Stepwise replacements in a minibinder against a SHOCT domain-containing protein

The target is a SHOCT domain-containing protein from Gemmatimonadota: MSADQQGGSTLKPVTPTRVAEELRSLSSKRSNGELDADEYEHRFSRMIGELRDRRIDGSRAEILSTLTPLLEQGVVTADDWRRLTRQLGLA

The starting design is a 93-residue minibinder: PTLAEIIAERVEGFLLVIKMLLLVAESLVEKVENGEPTPNGPPYSVEEFKEIIEIARNLMRRLVAVDPAQAPTAAEYDQQFEALLERLKKAYQ

The site spans the target's helical residues from R60 to L88 and the loop that ends the chain at A91. The binder meets it with two helices and their connecting loop. All structures and outcomes here are computed predictions, not laboratory measurements. Each step makes replacements in the best design so far and is compared with that design.

The first step pairs M20L with I55F. Binder M20, in helix 1, rests against target L71, W81 and R82, while I55, in helix 2, meets target A61, L64 and S65. The pair is predicted to hurt binding greatly and is dropped. The variant cannot be placed reliably on the target, so neither replacement can be singled out.

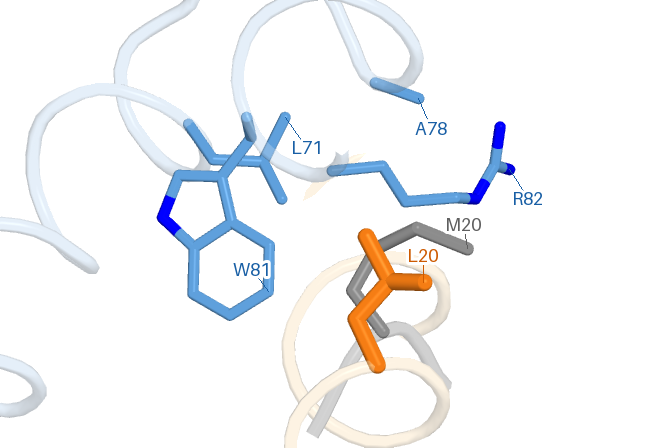
Binder M20L near target L71, A78, W81 and R82, with the old side chain gray, the new one orange and target residues blue. Only one of the repeated predictions is pictured each time, with dashes for its possible hydrogen bonds; only those that persist from model to model count as bonds in the text.

Next come F14N and S27D in helix 1, where F14 lies against target E72 and S27 grazes target A91. The predicted effect on binding is strongly unfavorable, and neither is kept. D27 forms a salt bridge with target R86 and contacts A91, but N14 hardly reaches E72. Losing the aromatic contact, the serine or both may outweigh the new charge pair.

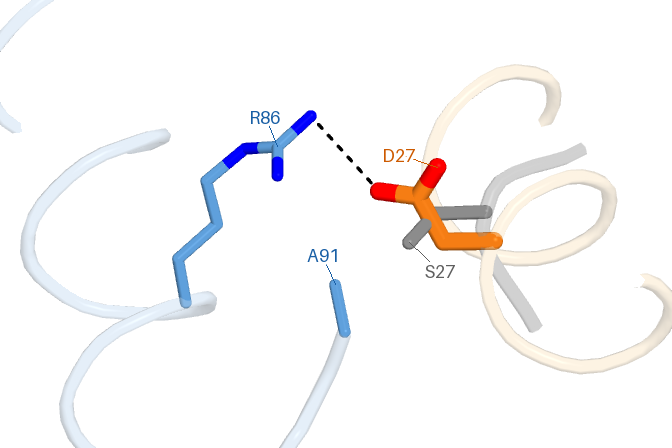
Binder S27D with target R86 and A91.

N40G removes a loop side chain that touches target L88 and G89. After this replacement, the binder is expected to bind about as before, and N40 stays. G40 only brushes G89, which suggests that the asparagine's contacts contribute little.

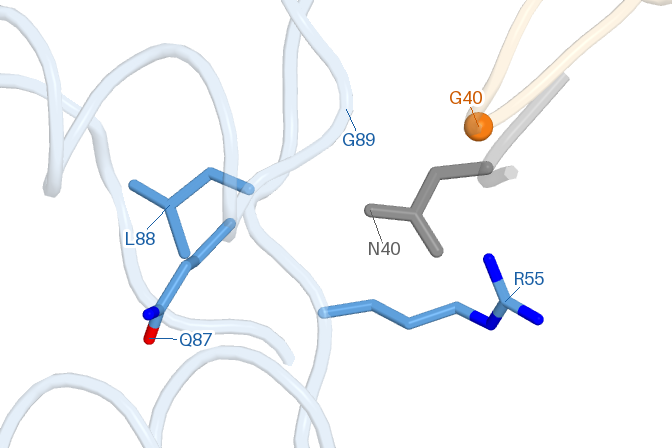
Binder N40G with target R55, Q87, L88 and G89.

E48P replaces a helix 2 glutamate that forms a salt bridge with target R60. For this binder, it is predicted to hinder binding severely, and it is discarded. No dependable bound arrangement emerges. Proline removes the charge and also lacks the backbone NH used in helical hydrogen bonds, so either loss could be responsible.

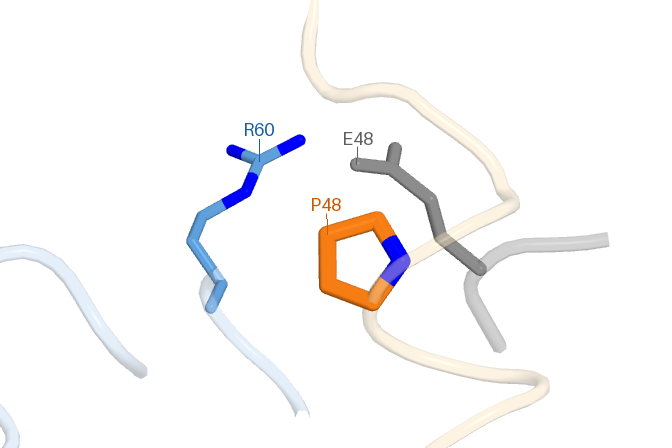
Binder E48P, laid onto the earlier design's pose, with target R60.

L28M and K31W both fall in helix 1. L28 touches target A91, and K31 hydrogen-bonds to that residue's backbone. Taken together, they appear to disfavor binding in the model and are set aside. M28 still touches A91, whereas W31 makes no lasting contact. The missing hydrogen bond is a plausible cause, though the step does not isolate it.

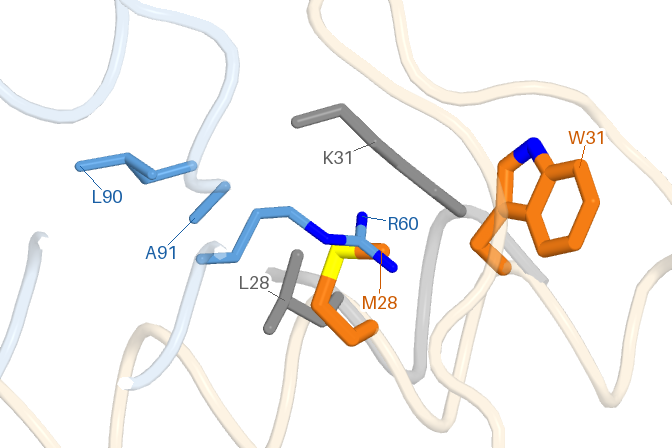
Binder L28M and K31W with target R60, L90 and A91.

K31R and I55T change the lysine bonded to target A91 and the isoleucine lying across target A61, L64 and S65. With both installed, the design is predicted to be a roughly equivalent binder, so the starting design stays. R31 preserves the backbone hydrogen bond, and T55 retains contact with S65. Both probably pass because they resemble what they replace: arginine is another long, positive hydrogen-bond donor, and threonine branches close to the backbone, as isoleucine does.

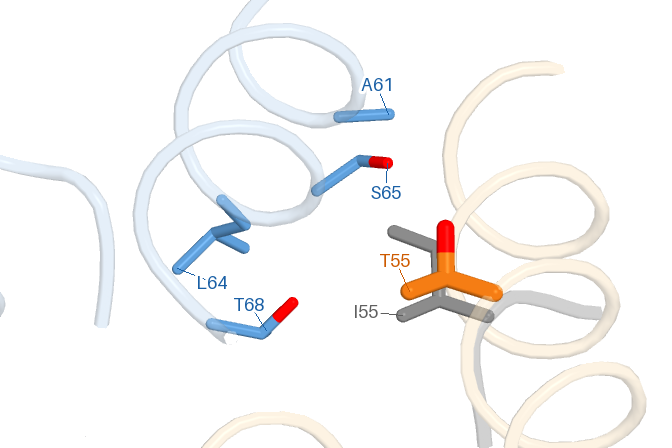
Binder I55T with target A61, L64, S65 and T68.

Let's talk about I52A, which shortens a helix 2 side chain seated against target L64. It is predicted to hurt binding badly and is not kept. The variant has no reliable placement on the target. Alanine probably leaves a gap in hydrophobic packing that supports the interface, the binder's fold or both.

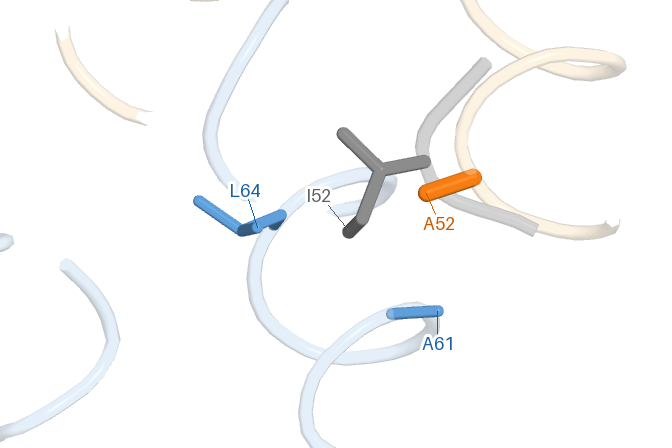
Binder I52A, laid onto the earlier design's pose, with target A61 and L64.

S27A removes the hydroxyl from a helix 1 residue that only skims target A91. The computed effect on binding is strongly unfavorable, so serine stays. A27 skims A91 just as lightly, while binder Y44 loses its hydrogen bond to the backbone of target L90. The hydroxyl may help organize this region, but the contacts do not explain so large an effect.

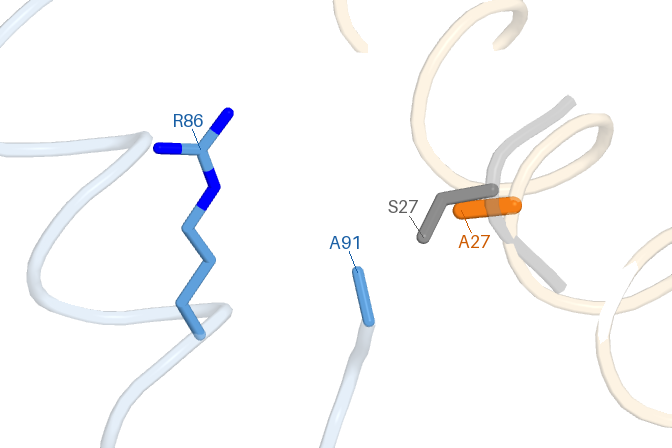
Binder S27A with target R86 and A91.

M20E puts a negative charge in helix 1, where methionine meets target L71, W81 and R82. After this replacement, the binder is predicted to bind much more tightly, and it becomes the best design so far. E20 keeps the contacts with L71 and W81 and adds a salt bridge to R82. Glutamate likely suits this mixed patch because its methylene groups cover the nonpolar surface while its carboxylate pairs with the arginine.

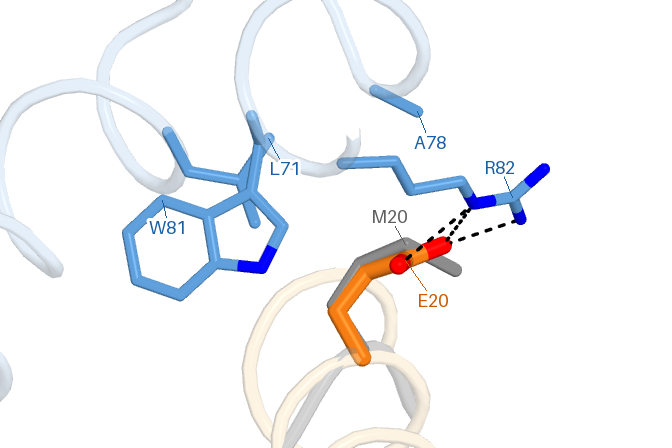
Binder M20E with target L71, A78, W81 and R82.

With E20 carried forward, F14Y and K31L alter the ring against target E72 and the lysine that touches and hydrogen-bonds to target A91. For this binder, the pair is predicted to hinder binding and is dropped. Y14 still meets E72, but L31 has no steady partner. Elsewhere, binder P42 gains contact with target R60, while binder N40 loses a hydrogen bond to target L88 and binder R62 loses its salt bridge to E72. Losing the donor at position 31 is again a possible cause, although F14Y may contribute.

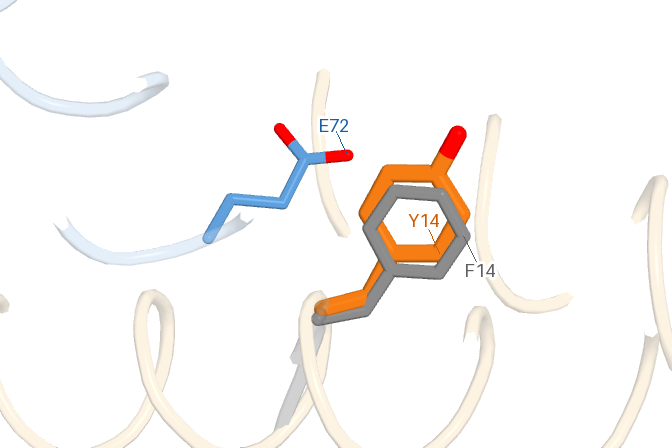
Binder F14Y with target E72.

The next step combines L23F and N40D. L23, in helix 1, just reaches target R82, and N40 hydrogen-bonds to the backbone of target L88 and touches G89. Taken together, the replacements disfavor modelled binding, and neither is retained. F23 settles against R82, while D40 gives up the asparagine's contacts and only grazes target R52 and R55. Since glycine is tolerated at position 40, the new charge or the bulkier F23 may matter more than those lost contacts.

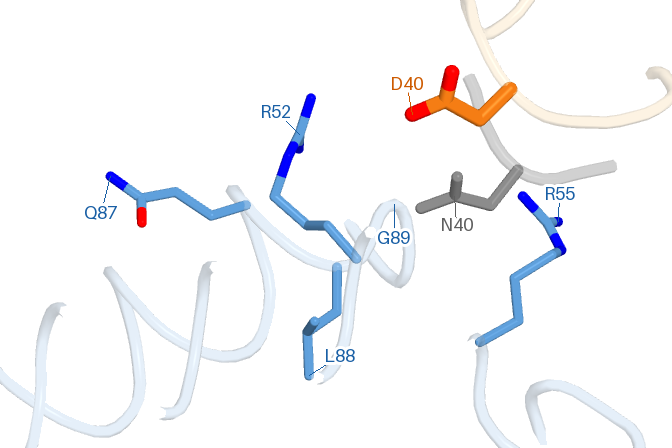
Binder N40D with target R52, R55, Q87, L88 and G89.

L16M and I55Y change a helix 1 contact with target L71 and a helix 2 contact with target A61 and S65. With both installed, the design is expected to be a far inferior binder and is discarded. M16 stays on L71, but Y55 meets target T68 instead. Binder L28 and E48 gain packing against target R60 and A61, respectively, while binder F14, V17 and N40 lose their respective links to target E72, T68 and L88. The large ring may be shifting the interface. That would fit the earlier I55F variant, although neither aromatic is tested alone.

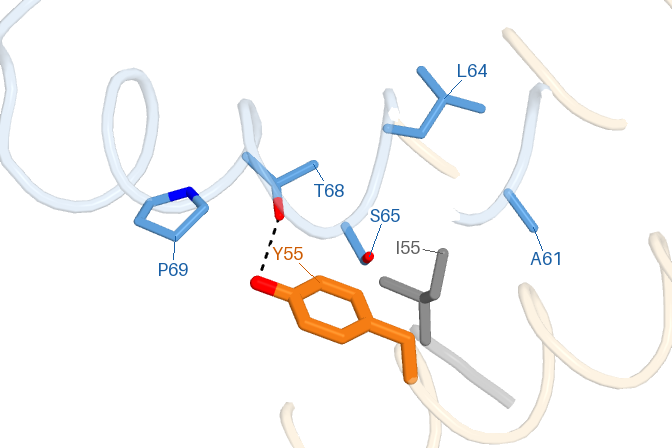
Binder I55Y with target A61, L64, S65, T68 and P69.

Let's talk about L16Y with Y44F. L16 touches target L71, while Y44, in the binder's loop, leans on target R60 and hydrogen-bonds to the backbone of target L90. The pair leaves predicted binding about the same and is not adopted. Y16 keeps L71 and adds packing and a backbone hydrogen bond with target A78, while F44 keeps only R60. Binder V24, L28 and T38 gain contacts, as binder F14 loses target E72 and binder V17 and L21 lose target T68. These gains and losses may cancel.

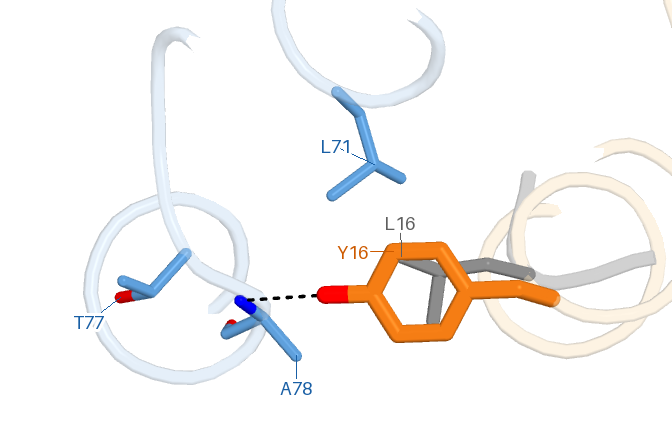
Binder L16Y with target L71, T77 and A78.

N40W places a large ring where asparagine contacts target L88 and G89. The predicted effect on binding is about neutral, so N40 remains. W40 spreads over target R52, R55, Q87, L88 and G89, and its backbone hydrogen-bonds to R55. A broader footprint need not help, perhaps because holding a loop in place has its own cost.

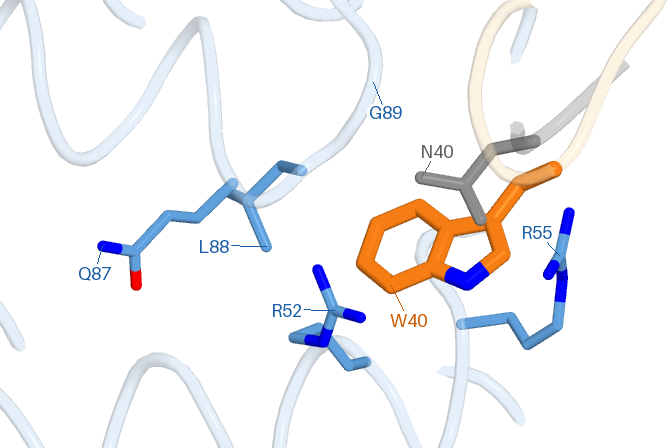
Binder N40W with target R52, R55, Q87, L88 and G89.

L21S exchanges a helix 1 leucine lying against target T68 for a small polar residue. After this replacement, the binder is expected to bind much more loosely, and leucine stays. S21 has no persistent target contact. Binder N40 loses target G89, and binder I52 takes over from binder E51 against target A61. Leucine's nonpolar bulk probably helps seat the helices on the target.

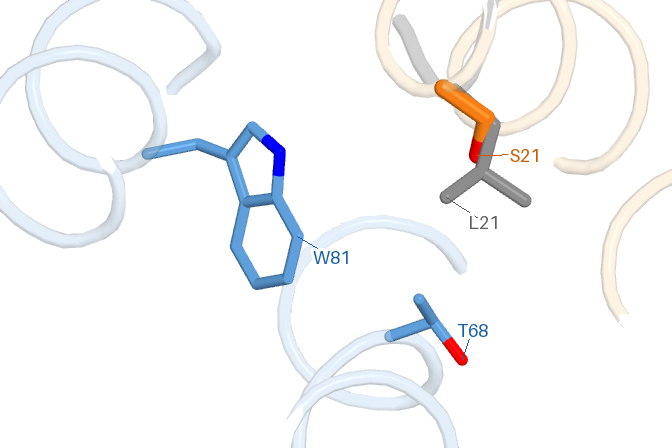
Binder L21S with target T68 and W81.

E12R and Y44I come together. E12, in helix 1, has no regular target contact, and Y44 touches target R60 and bonds to the backbone of L90. For this binder, the pair is predicted to help binding, and both replacements join the best design so far. R12 lightly touches target E72, and I44 stays against R60 without the hydrogen bond. Binder L28 gains contact with R60, while binder N40 loses target G89. The charge reversal may attract E72, or isoleucine may fit better beside R60, but the credit cannot be divided.

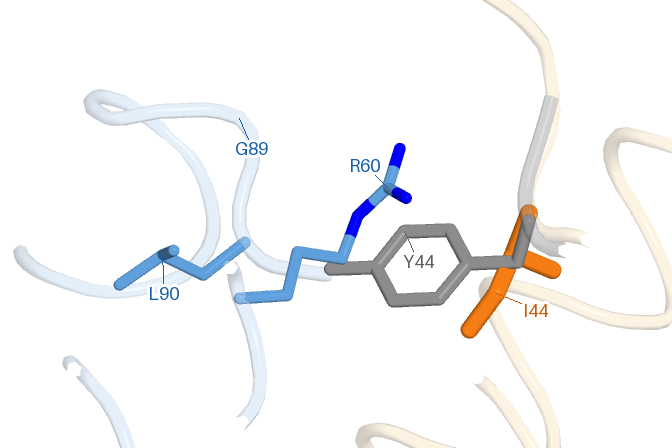
Binder Y44I with target R60, G89 and L90.

V24F enlarges a helix 1 residue that rests against target T85 and A91. Taken on its own, it appears to disfavor binding in the model, and valine is retained. F24 reaches target L64 and L90 as well, but binder S27 loses its contact with A91 and binder N40 loses its hydrogen bond to target L88. The ring probably crowds this spot and displaces neighboring contacts.

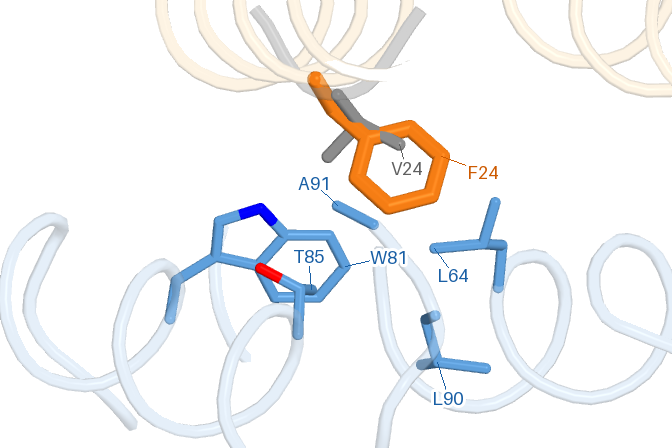
Binder V24F with target L64, W81, T85, L90 and A91.

The best design overall carries E12R, M20E and Y44I. Its interface is modelled with confidence, and it is predicted to bind far better than the starting design.

Its sequence is: PTLAEIIAERVRGFLLVIKELLLVAESLVEKVENGEPTPNGPPISVEEFKEIIEIARNLMRRLVAVDPAQAPTAAEYDQQFEALLERLKKAYQ

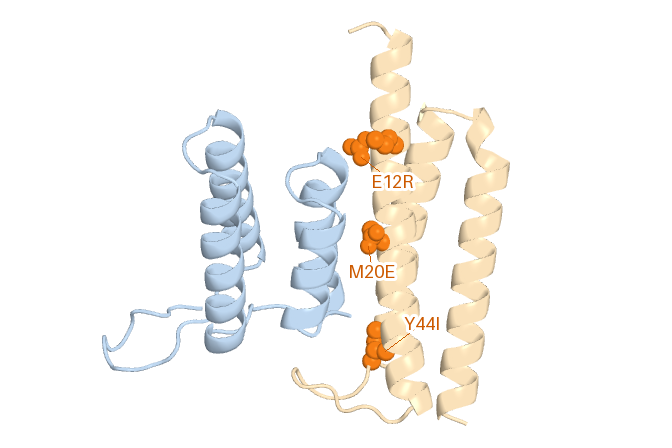
The final complex, with the target pale blue, the binder pale orange and the side chains that differ from the start shown as orange spheres.

Against this target, the predictions favor a compact hydrophobic center bordered by complementary charges. The clearest preference is glutamate at binder position 20, lying on target L71 and W81 and pairing with R82. Binder L21 and I52 should keep their nonpolar bulk against target T68 and L64, and binder E48 is worth retaining opposite target R60. Near target A91, the predictions favor serine at binder position 27 and a positive donor, lysine or arginine, at 31. Binder R12 and I44 are favored as a pair, while position 40 accepts glycine, asparagine or tryptophan.

The predictions argue against shrinking binder residues 21 or 52, putting proline at 48, and replacing S27 with alanine or aspartate. They also favor modest, branched side chains over aromatic rings at position 24 and, on the evidence of paired replacements, at position 55.